Designing an antibody Fv against a DUF3859 domain-containing protein

A surface that mixes charges with hydrophobic side chains poses a chemical problem: a binder must cover the nonpolar parts without burying polar groups that lack partners. The site on this DUF3859 domain-containing protein from Planctomycetota was such a surface, built mostly from strands and loops. None of the binders was made or assayed; all structures and binding effects were computed.

Target sequence: MAKRKRDIRIRTYGIYTKWDSDSKNLPKVAEITTSVRAVVDVEFGFVASIRGAKNERLEYRIDHPGILDAEGNRRPPFDGVVYVKTNDWNFYLGDTIWEPIADKLGPWHMSIRLGGEVVAEKTFQLYNHESLPG

Starting design: VH: EVQLVESGGGLVQPGGSLKLSCAASGFTFSDFLMNWVRQAPGKGLEWVARIYIKLFKYDTYYADSVKDRFTISRDDSKNTAYLQMNNLKTEDTAVYYCARGVFSEDDRDDYWGQGTLVTVSS VL: QTVVTQEPSLTVSPGGTVTLTCGSSTGASLDDTDVNWVQQKPGQAPRGLIGSTSIRFSGTPARFSGSLLGGKAALTLSGVQPEDEAEYYCLLGIGPFWVFGGGTKLTVL

A model of the two together, with the target as the first chain:
Amino acid sequence: MAKRKRDIRIRTYGIYTKWDSDSKNLPKVAEITTSVRAVVDVEFGFVASIRGAKNERLEYRIDHPGILDAEGNRRPPFDGVVYVKTNDWNFYLGDTIWEPIADKLGPWHMSIRLGGEVVAEKTFQLYNHESLPG
Amino acid sequence: EVQLVESGGGLVQPGGSLKLSCAASGFTFSDFLMNWVRQAPGKGLEWVARIYIKLFKYDTYYADSVKDRFTISRDDSKNTAYLQMNNLKTEDTAVYYCARGVFSEDDRDDYWGQGTLVTVSS
Amino acid sequence: QTVVTQEPSLTVSPGGTVTLTCGSSTGASLDDTDVNWVQQKPGQAPRGLIGSTSIRFSGTPARFSGSLLGGKAALTLSGVQPEDEAEYYCLLGIGPFWVFGGGTKLTVL
Repeated sequence: MAKRKRDIRIRTYGIYTKWDSDSKNLPKVAEITTSVRAVVDVEFGFVASIRGAKNERLEYRIDHPGILDAEGNRRPPFDGVVYVKTNDWNFYLGDTIWEPIADKLGPWHMSIRLGGEVVAEKTFQLYNHESLPG
Repeated sequence: EVQLVESGGGLVQPGGSLKLSCAASGFTFSDFLMNWVRQAPGKGLEWVARIYIKLFKYDTYYADSVKDRFTISRDDSKNTAYLQMNNLKTEDTAVYYCARGVFSEDDRDDYWGQGTLVTVSS
Repeated sequence: QTVVTQEPSLTVSPGGTVTLTCGSSTGASLDDTDVNWVQQKPGQAPRGLIGSTSIRFSGTPARFSGSLLGGKAALTLSGVQPEDEAEYYCLLGIGPFWVFGGGTKLTVL
């Protein structure tokens, strides 16, 4: 089995406050944290630096804390596939908080896979005044 | 160049009040939550309060030791955070720092001020 | 109420290696907790050394490294210099709260 020499690192993670979809692909990080204050329109996640993997199939997954569909059933994890565009690539995996807040509180496990192997992952704890730790 | 400069410390009687300021420069202040941390003479660091940004409706949190006596606030137009301290006690005697935590991989300097001394004494 | 425990003091010779630890008083793992390390030299303001458990702040010498060790956070100094004599605090982000450890006084002899 020929193994590709690749280097994947999490560059930033946490809360992002600036996003310019017209000029740039990466949001601006505001706080490096795994503890996220749950407010509508808050953007959170991580940026991964992916080197040496051009054209590889990247699978991403977001295991949410129990977000419900319109029928009141737990939605499956959010997932998808993208292809790595260059050998020096930055990929943002994140989500934006929306109403209702209650079913978004708790752990969010975000991960990416290359060749079936998890190459970056992070768990975020979403909270508000009603769900404060400790 | 990022700077945080605390001011407003001084000598005050128990039961008195004092308002601290933290003037920020060199970064977009309105994008960052702010903290106050204190250090009593010869003691360790103690977190005091936090204020979030406008997106989070300027939400605030406090250490139990100061809750209902201290109020953190900010004025984004002046790039300044504040700590209003009421009903001061001798155990509130400390150097008070404002702080902004780790920002990003590209900007790994933490941002602590130099501190301002508050002495609560009869 | 989470209490963060650190060794009260440690001694190391110049050029030696020392590891400072940071743990919860309940023994809970810090694997999913953001741990920061803060240095404070006598008469000075605190200075960040390590964020995100293992990421050096700008200007932090390479001899400082952060890691997890059996569910505790660890700060390892390799090739200790006389100027590393200081107090070292770990800082946990727990929800909206910051919780400092009691600090470790490092003496370089």

Numbering is sequential along each chain. Binder residues are marked heavy or light, and all others belong to the target. Each trial was compared with the running best, initially the starting design.

Trial 1. The mutation was light aspartate 34 to asparagine, in CDR-L1. The aspartate had hydrogen-bonded to target Tyr13 and Thr34 and rested against Thr33. Predicted binding was stronger, and the variant became the running best. The asparagine instead contacted Ile32 and hydrogen-bonded to its backbone. A neutral amide can donate hydrogen bonds and costs less to bury than a carboxylate, which may explain the gain.

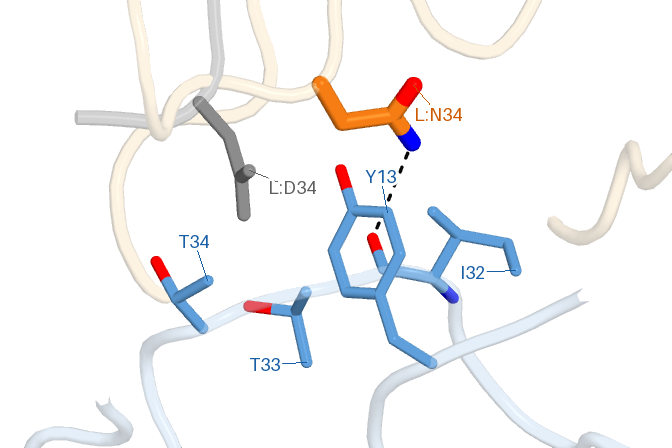
Light aspartate 34 (gray) to asparagine (orange), with target Tyr13, Ile32, Thr33 and Thr34 in blue. In every panel, a dashed line is a polar contact in that particular model; a bond that most other predictions lack is treated as absent in the text.

Trial 2. Heavy arginine 50 to lysine altered a CDR-H2 residue that formed a salt bridge with target Glu31. Predicted affinity increased greatly, and the mutation was carried forward. Lysine kept the bridge, while heavy Leu33 gained contact with Ala30 and heavy Tyr52 with Ile15. The slimmer cation probably let its neighbors settle closer to the target.

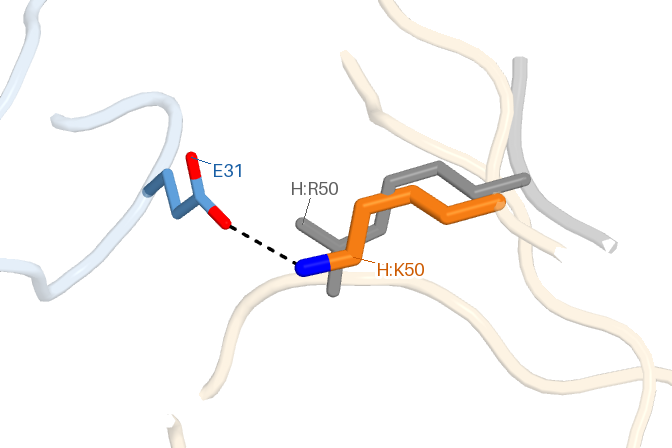
Heavy arginine 50 to lysine, with target Glu31.

Trial 3. Three mutations came together: heavy phenylalanine 56 to tryptophan, heavy valine 102 to tryptophan and light aspartate 32 to threonine. The phenylalanine (CDR-H2) had covered target Ile15, Arg37 and Val42, the valine (CDR-H3) had touched Ala30, and the aspartate (CDR-L1) had paired with Lys122. Predicted binding was much weaker. The complex could not be modelled reliably; crowding by the tryptophans was plausible, but no single mutation could be blamed.

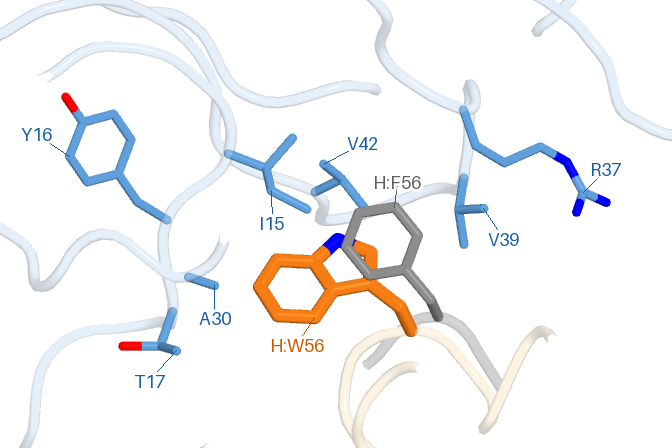
Heavy phenylalanine 56 to tryptophan, overlaid on the earlier pose, with target Ile15, Arg37, Val39 and Val42.

Trial 4. Light proline 96 to lysine replaced a CDR-L3 residue that only grazed target Tyr127. This was predicted to weaken binding. The lysine formed a salt bridge with Glu31 and a hydrogen bond to the Ser35 backbone, but heavy Glu105 and heavy Asp106 lost their bridges to Arg9 and Arg11. Those losses may have outweighed the local gains.

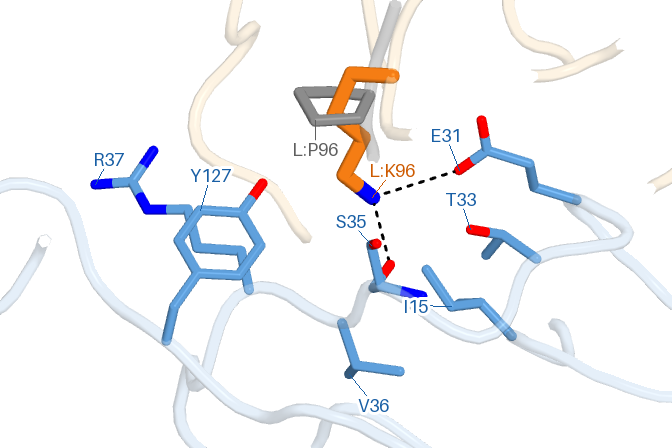
Light proline 96 to lysine, with target Glu31, Ser35 and Tyr127.

Trial 5. In CDR-H2, heavy tyrosine 52 to tryptophan enlarged a ring that lay against target Ile15 and Glu31 and hydrogen-bonded to the latter. Predicted affinity decreased sharply. Tryptophan touched both residues but made no such bond, suggesting that packing could not substitute for the hydroxyl.

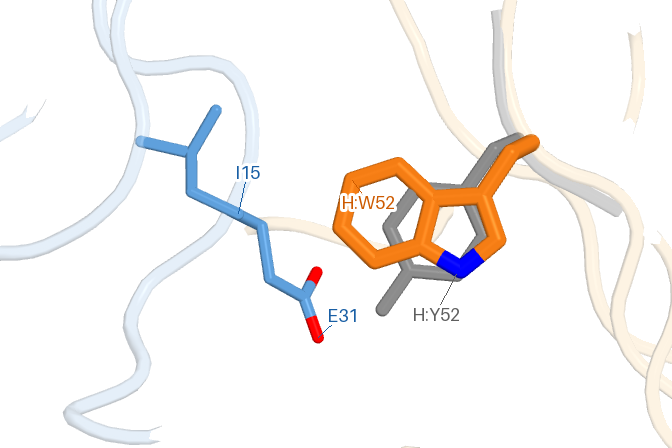
Heavy tyrosine 52 to tryptophan, with target Ile15 and Glu31.

Trial 6. Light aspartate 32 to tryptophan changed the salt-bridge partner of target Lys122. Predicted binding was far weaker. The tryptophan found no lasting contact with the target. The lost charge pair or a poorly accommodated ring could have been responsible.

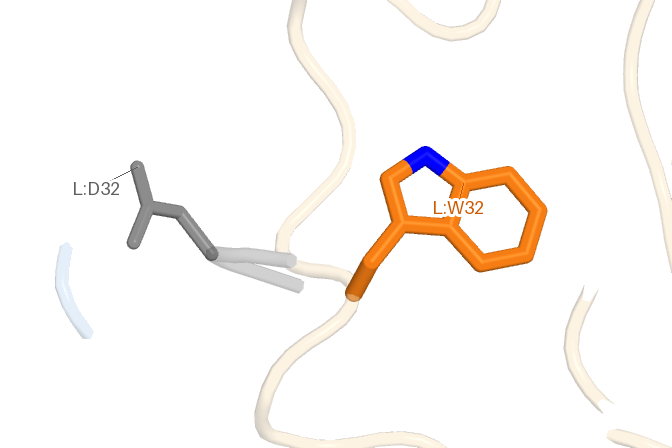
Light aspartate 32 to tryptophan, with the old binder overlaid on the new pose.

Trial 7. Heavy phenylalanine 32 to tyrosine (CDR-H1) was combined with light aspartate 31 to alanine and light aspartate 32 to asparagine (both CDR-L1). The phenylalanine had leaned on target Lys28, light Asp31 had no consistent partner, and light Asp32 had paired with Lys122. Predicted affinity was essentially unchanged. The tyrosine added a hydrogen bond to Lys28, the alanine stayed unengaged, and the asparagine bonded through its backbone to Thr34. The Lys122 bridge thus seemed replaceable, making bulk the likelier problem in trial 6.

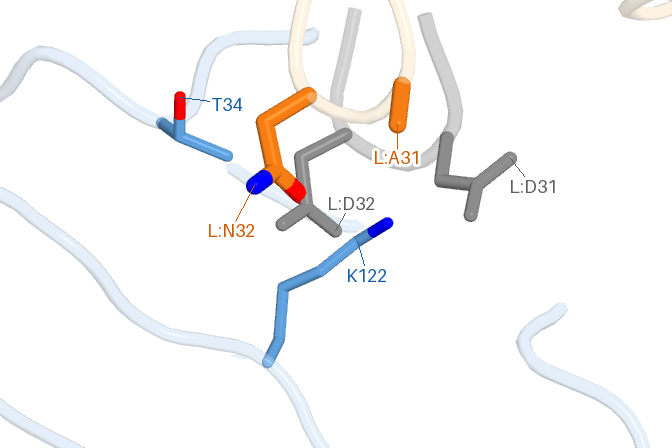
Light aspartate 32 to asparagine and light aspartate 31 to alanine, with target Thr34 and Lys122.

Trial 8. Heavy aspartate 31 to serine (CDR-H1) accompanied heavy glycine 101 to leucine and heavy phenylalanine 103 to aspartate (both CDR-H3). The original aspartate had formed a salt bridge with target Lys28, the glycine had no stable contact, and the phenylalanine had brushed Ile32. Together they were predicted to weaken binding greatly. Neither serine nor leucine engaged the target, and the new aspartate lay against nonpolar Ile32. That mismatch, the missing bridge or a distorted loop could each have contributed.

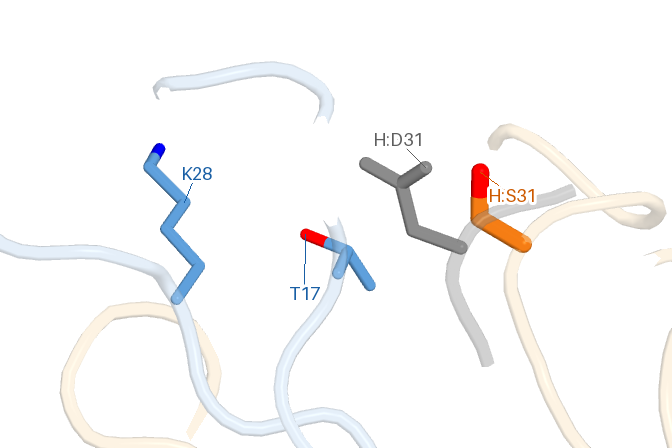
Heavy aspartate 31 to serine, with target Thr17 and Lys28.

Trial 9. The mutations were heavy leucine 33 to phenylalanine, light aspartate 32 to asparagine and light isoleucine 55 to serine. The leucine (CDR-H1) had touched target Ala30 and Glu31, the aspartate had paired with Lys122, and the isoleucine (CDR-L2) had no regular partner. Predicted affinity decreased. The phenylalanine met Ile15 and Glu31, both of which heavy Tyr52 lost; the asparagine backbone again bonded to Thr34, and the serine remained unengaged. The new ring may have displaced the tyrosine, though its effect was not isolated.

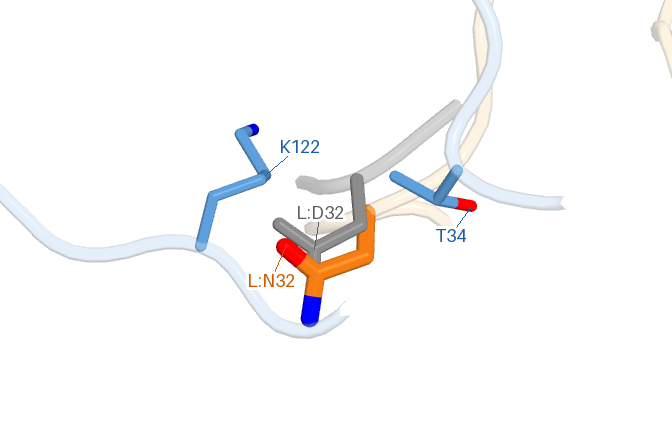
Light aspartate 32 to asparagine, with target Thr34 and Lys122.

Trial 10. Heavy phenylalanine 56 to arginine replaced the ring lying across target Ile15, Arg37 and Val42. Predicted binding became much weaker. No dependable model of the complex emerged, but a cation would presumably suit neither the hydrophobic patch nor the adjoining Arg37.

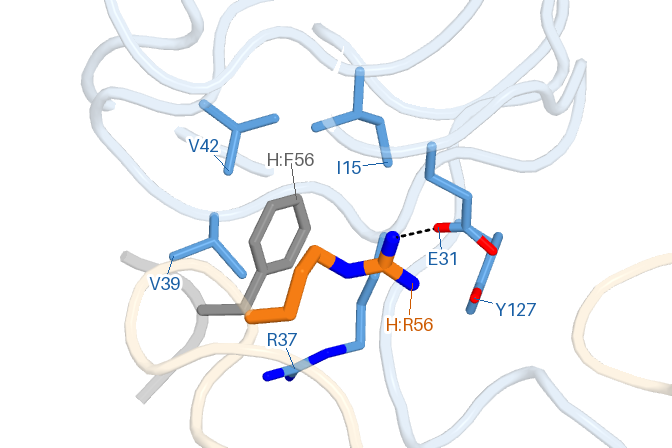
Heavy phenylalanine 56 to arginine, with target Ile15, Arg37, Val39 and Val42.

Trial 11. Heavy phenylalanine 56 to leucine came with heavy phenylalanine 103 to tryptophan and light phenylalanine 97 to tyrosine. The first ring had covered target Ile15, Arg37 and Val42, the second had skimmed Ile32, and the third (CDR-L3) had no persistent contact. Predicted affinity increased, and all three entered the running best. Leucine retained Ile15 and Val42, tryptophan still only skimmed Ile32, tyrosine reached Leu132, and heavy Lys57 gained contact with Val39. Better nonpolar packing was a possible cause, but the contributions were not separated.

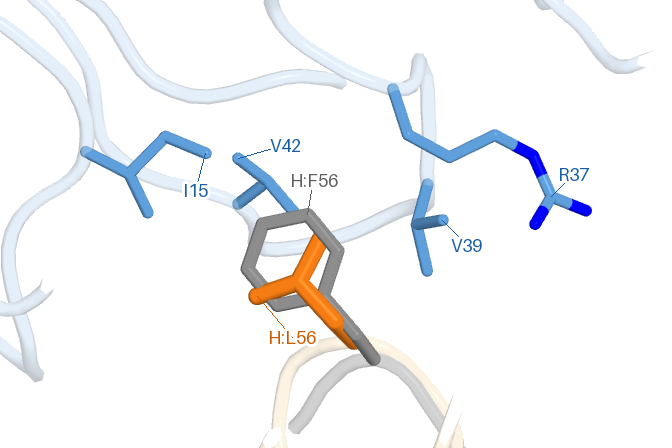
Heavy phenylalanine 56 to leucine, with target Ile15, Arg37, Val39 and Val42.

Trial 12. Heavy tyrosine 52 to phenylalanine removed the hydroxyl that bonded to target Glu31. A large decrease in predicted affinity followed. The ring made only glancing contact with Glu31, Arg37 and Tyr127. As with tryptophan, the missing hydrogen bond was the likely reason.

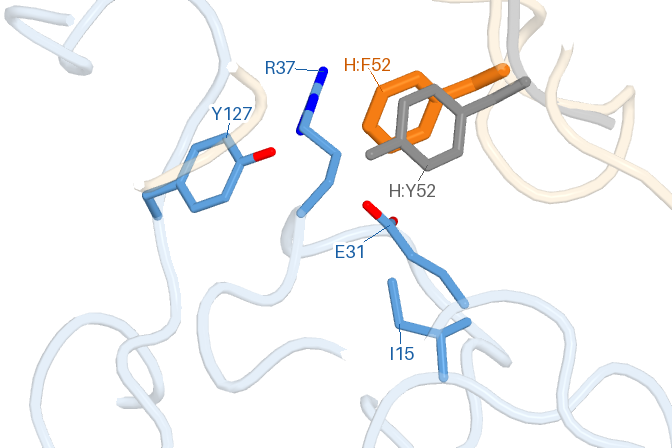
Heavy tyrosine 52 to phenylalanine, with target Ile15, Glu31, Arg37 and Tyr127.

Trial 13. Heavy leucine 55 to isoleucine reshaped a CDR-H2 side chain resting on target Asp41. Predicted binding stayed about the same. Isoleucine kept that contact, which apparently tolerated either branching pattern.

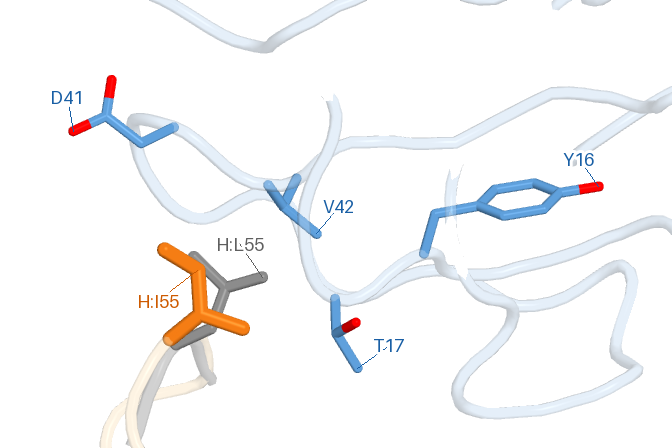
Heavy leucine 55 to isoleucine, with target Tyr16, Thr17, Asp41 and Val42.

Trial 14. Heavy tryptophan 103 to tyrosine changed the ring at the edge of target Ile32. Predicted affinity held roughly level. Tyrosine made equally marginal contact, probably too little for ring size to matter.

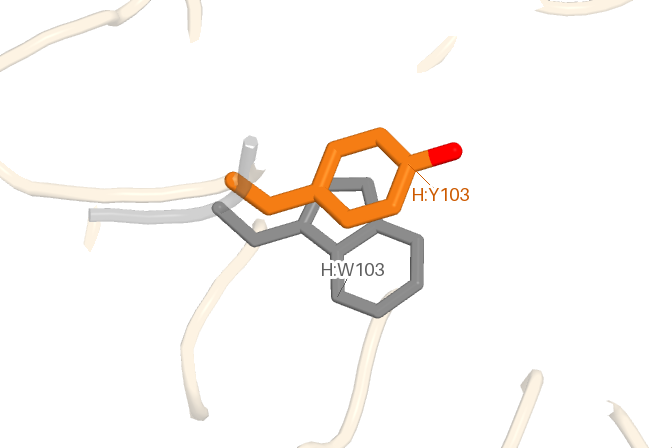
Heavy tryptophan 103 to tyrosine.

Trial 15. Heavy tryptophan 103 to phenylalanine restored the starting residue beside target Ile32. There was no clear change in predicted binding. Contact remained faint, so the gain in trial 11 probably came from heavy Leu56, light Tyr97 or both.

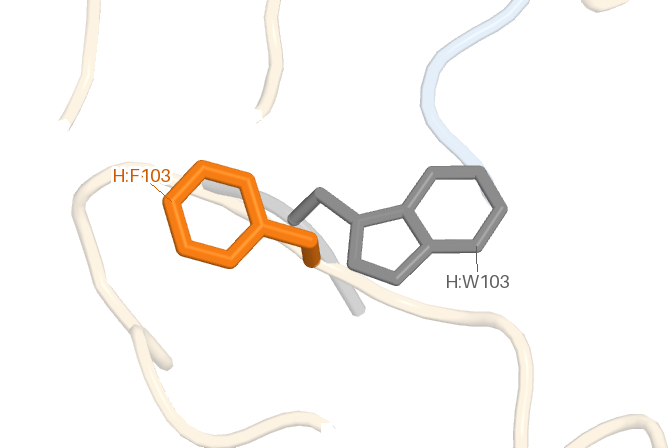
Heavy tryptophan 103 to phenylalanine.

Trial 16. Heavy serine 104 to arginine lengthened a CDR-H3 residue that touched target Ile32. Predicted affinity remained similar. Arginine contacted Val29 and hydrogen-bonded to its backbone, but sat near the like charge of Lys28. Heavy Asp31, heavy Glu105 and heavy Asp106 lost their salt bridges, although the glutamate found another with Arg11. Gains and losses appeared to cancel.

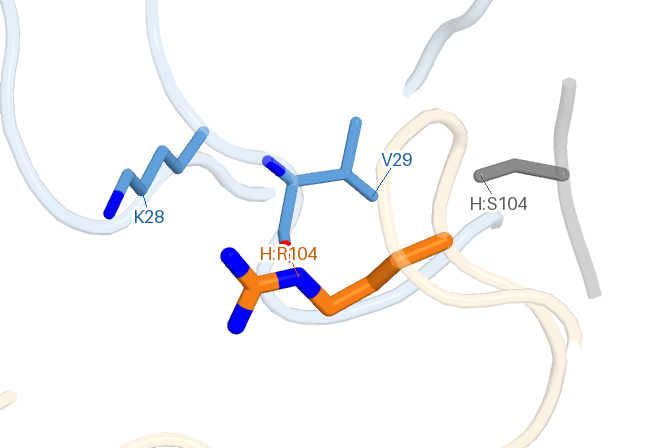
Heavy serine 104 to arginine, with target Lys28 and Val29 and the old binder overlaid on the new pose.

The best design overall came from trial 11, with predicted binding far stronger than at the start. It carried heavy Lys50, Leu56 and Trp103, and light Asn34 and Tyr97.

Final design: VH: EVQLVESGGGLVQPGGSLKLSCAASGFTFSDFLMNWVRQAPGKGLEWVAKIYIKLLKYDTYYADSVKDRFTISRDDSKNTAYLQMNNLKTEDTAVYYCARGVWSEDDRDDYWGQGTLVTVSS VL: QTVVTQEPSLTVSPGGTVTLTCGSSTGASLDDTNVNWVQQKPGQAPRGLIGSTSIRFSGTPARFSGSLLGGKAALTLSGVQPEDEAEYYCLLGIGPYWVFGGGTKLTVL

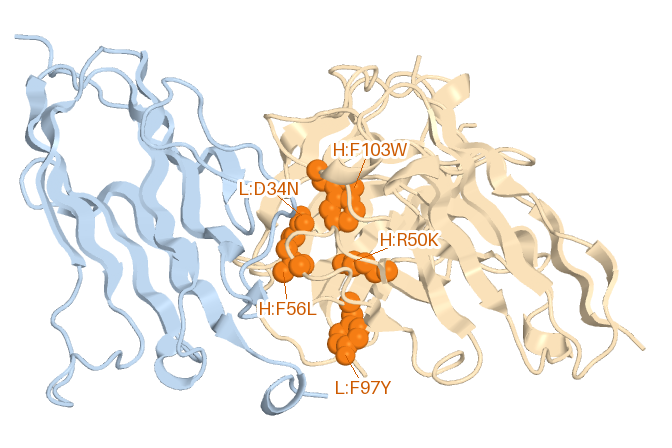
The final complex, with the target pale blue, the binder pale orange and side chains that differ from the start as orange spheres.

The predictions favored an interface centered on target Glu31, with lysine at heavy 50 for charge pairing, tyrosine at heavy 52 for hydrogen bonding and leucine at heavy 33 alongside. They favored a moderately sized hydrophobic residue at heavy 56 against Ile15 and Val42, and a neutral amide at light 34 by the Ile32 backbone. In the best model, heavy Tyr61, light Pro96 and light Tyr97 gathered around Leu132, while binder carboxylates met Arg9, Arg11, Lys28, Arg37 and Lys122. Heavy 55 accepted leucine or isoleucine, and heavy 103 each aromatic tried. The predictions disfavored replacing heavy Tyr52, placing a cation at heavy 56 or light 96, and putting a bulky ring at light 32.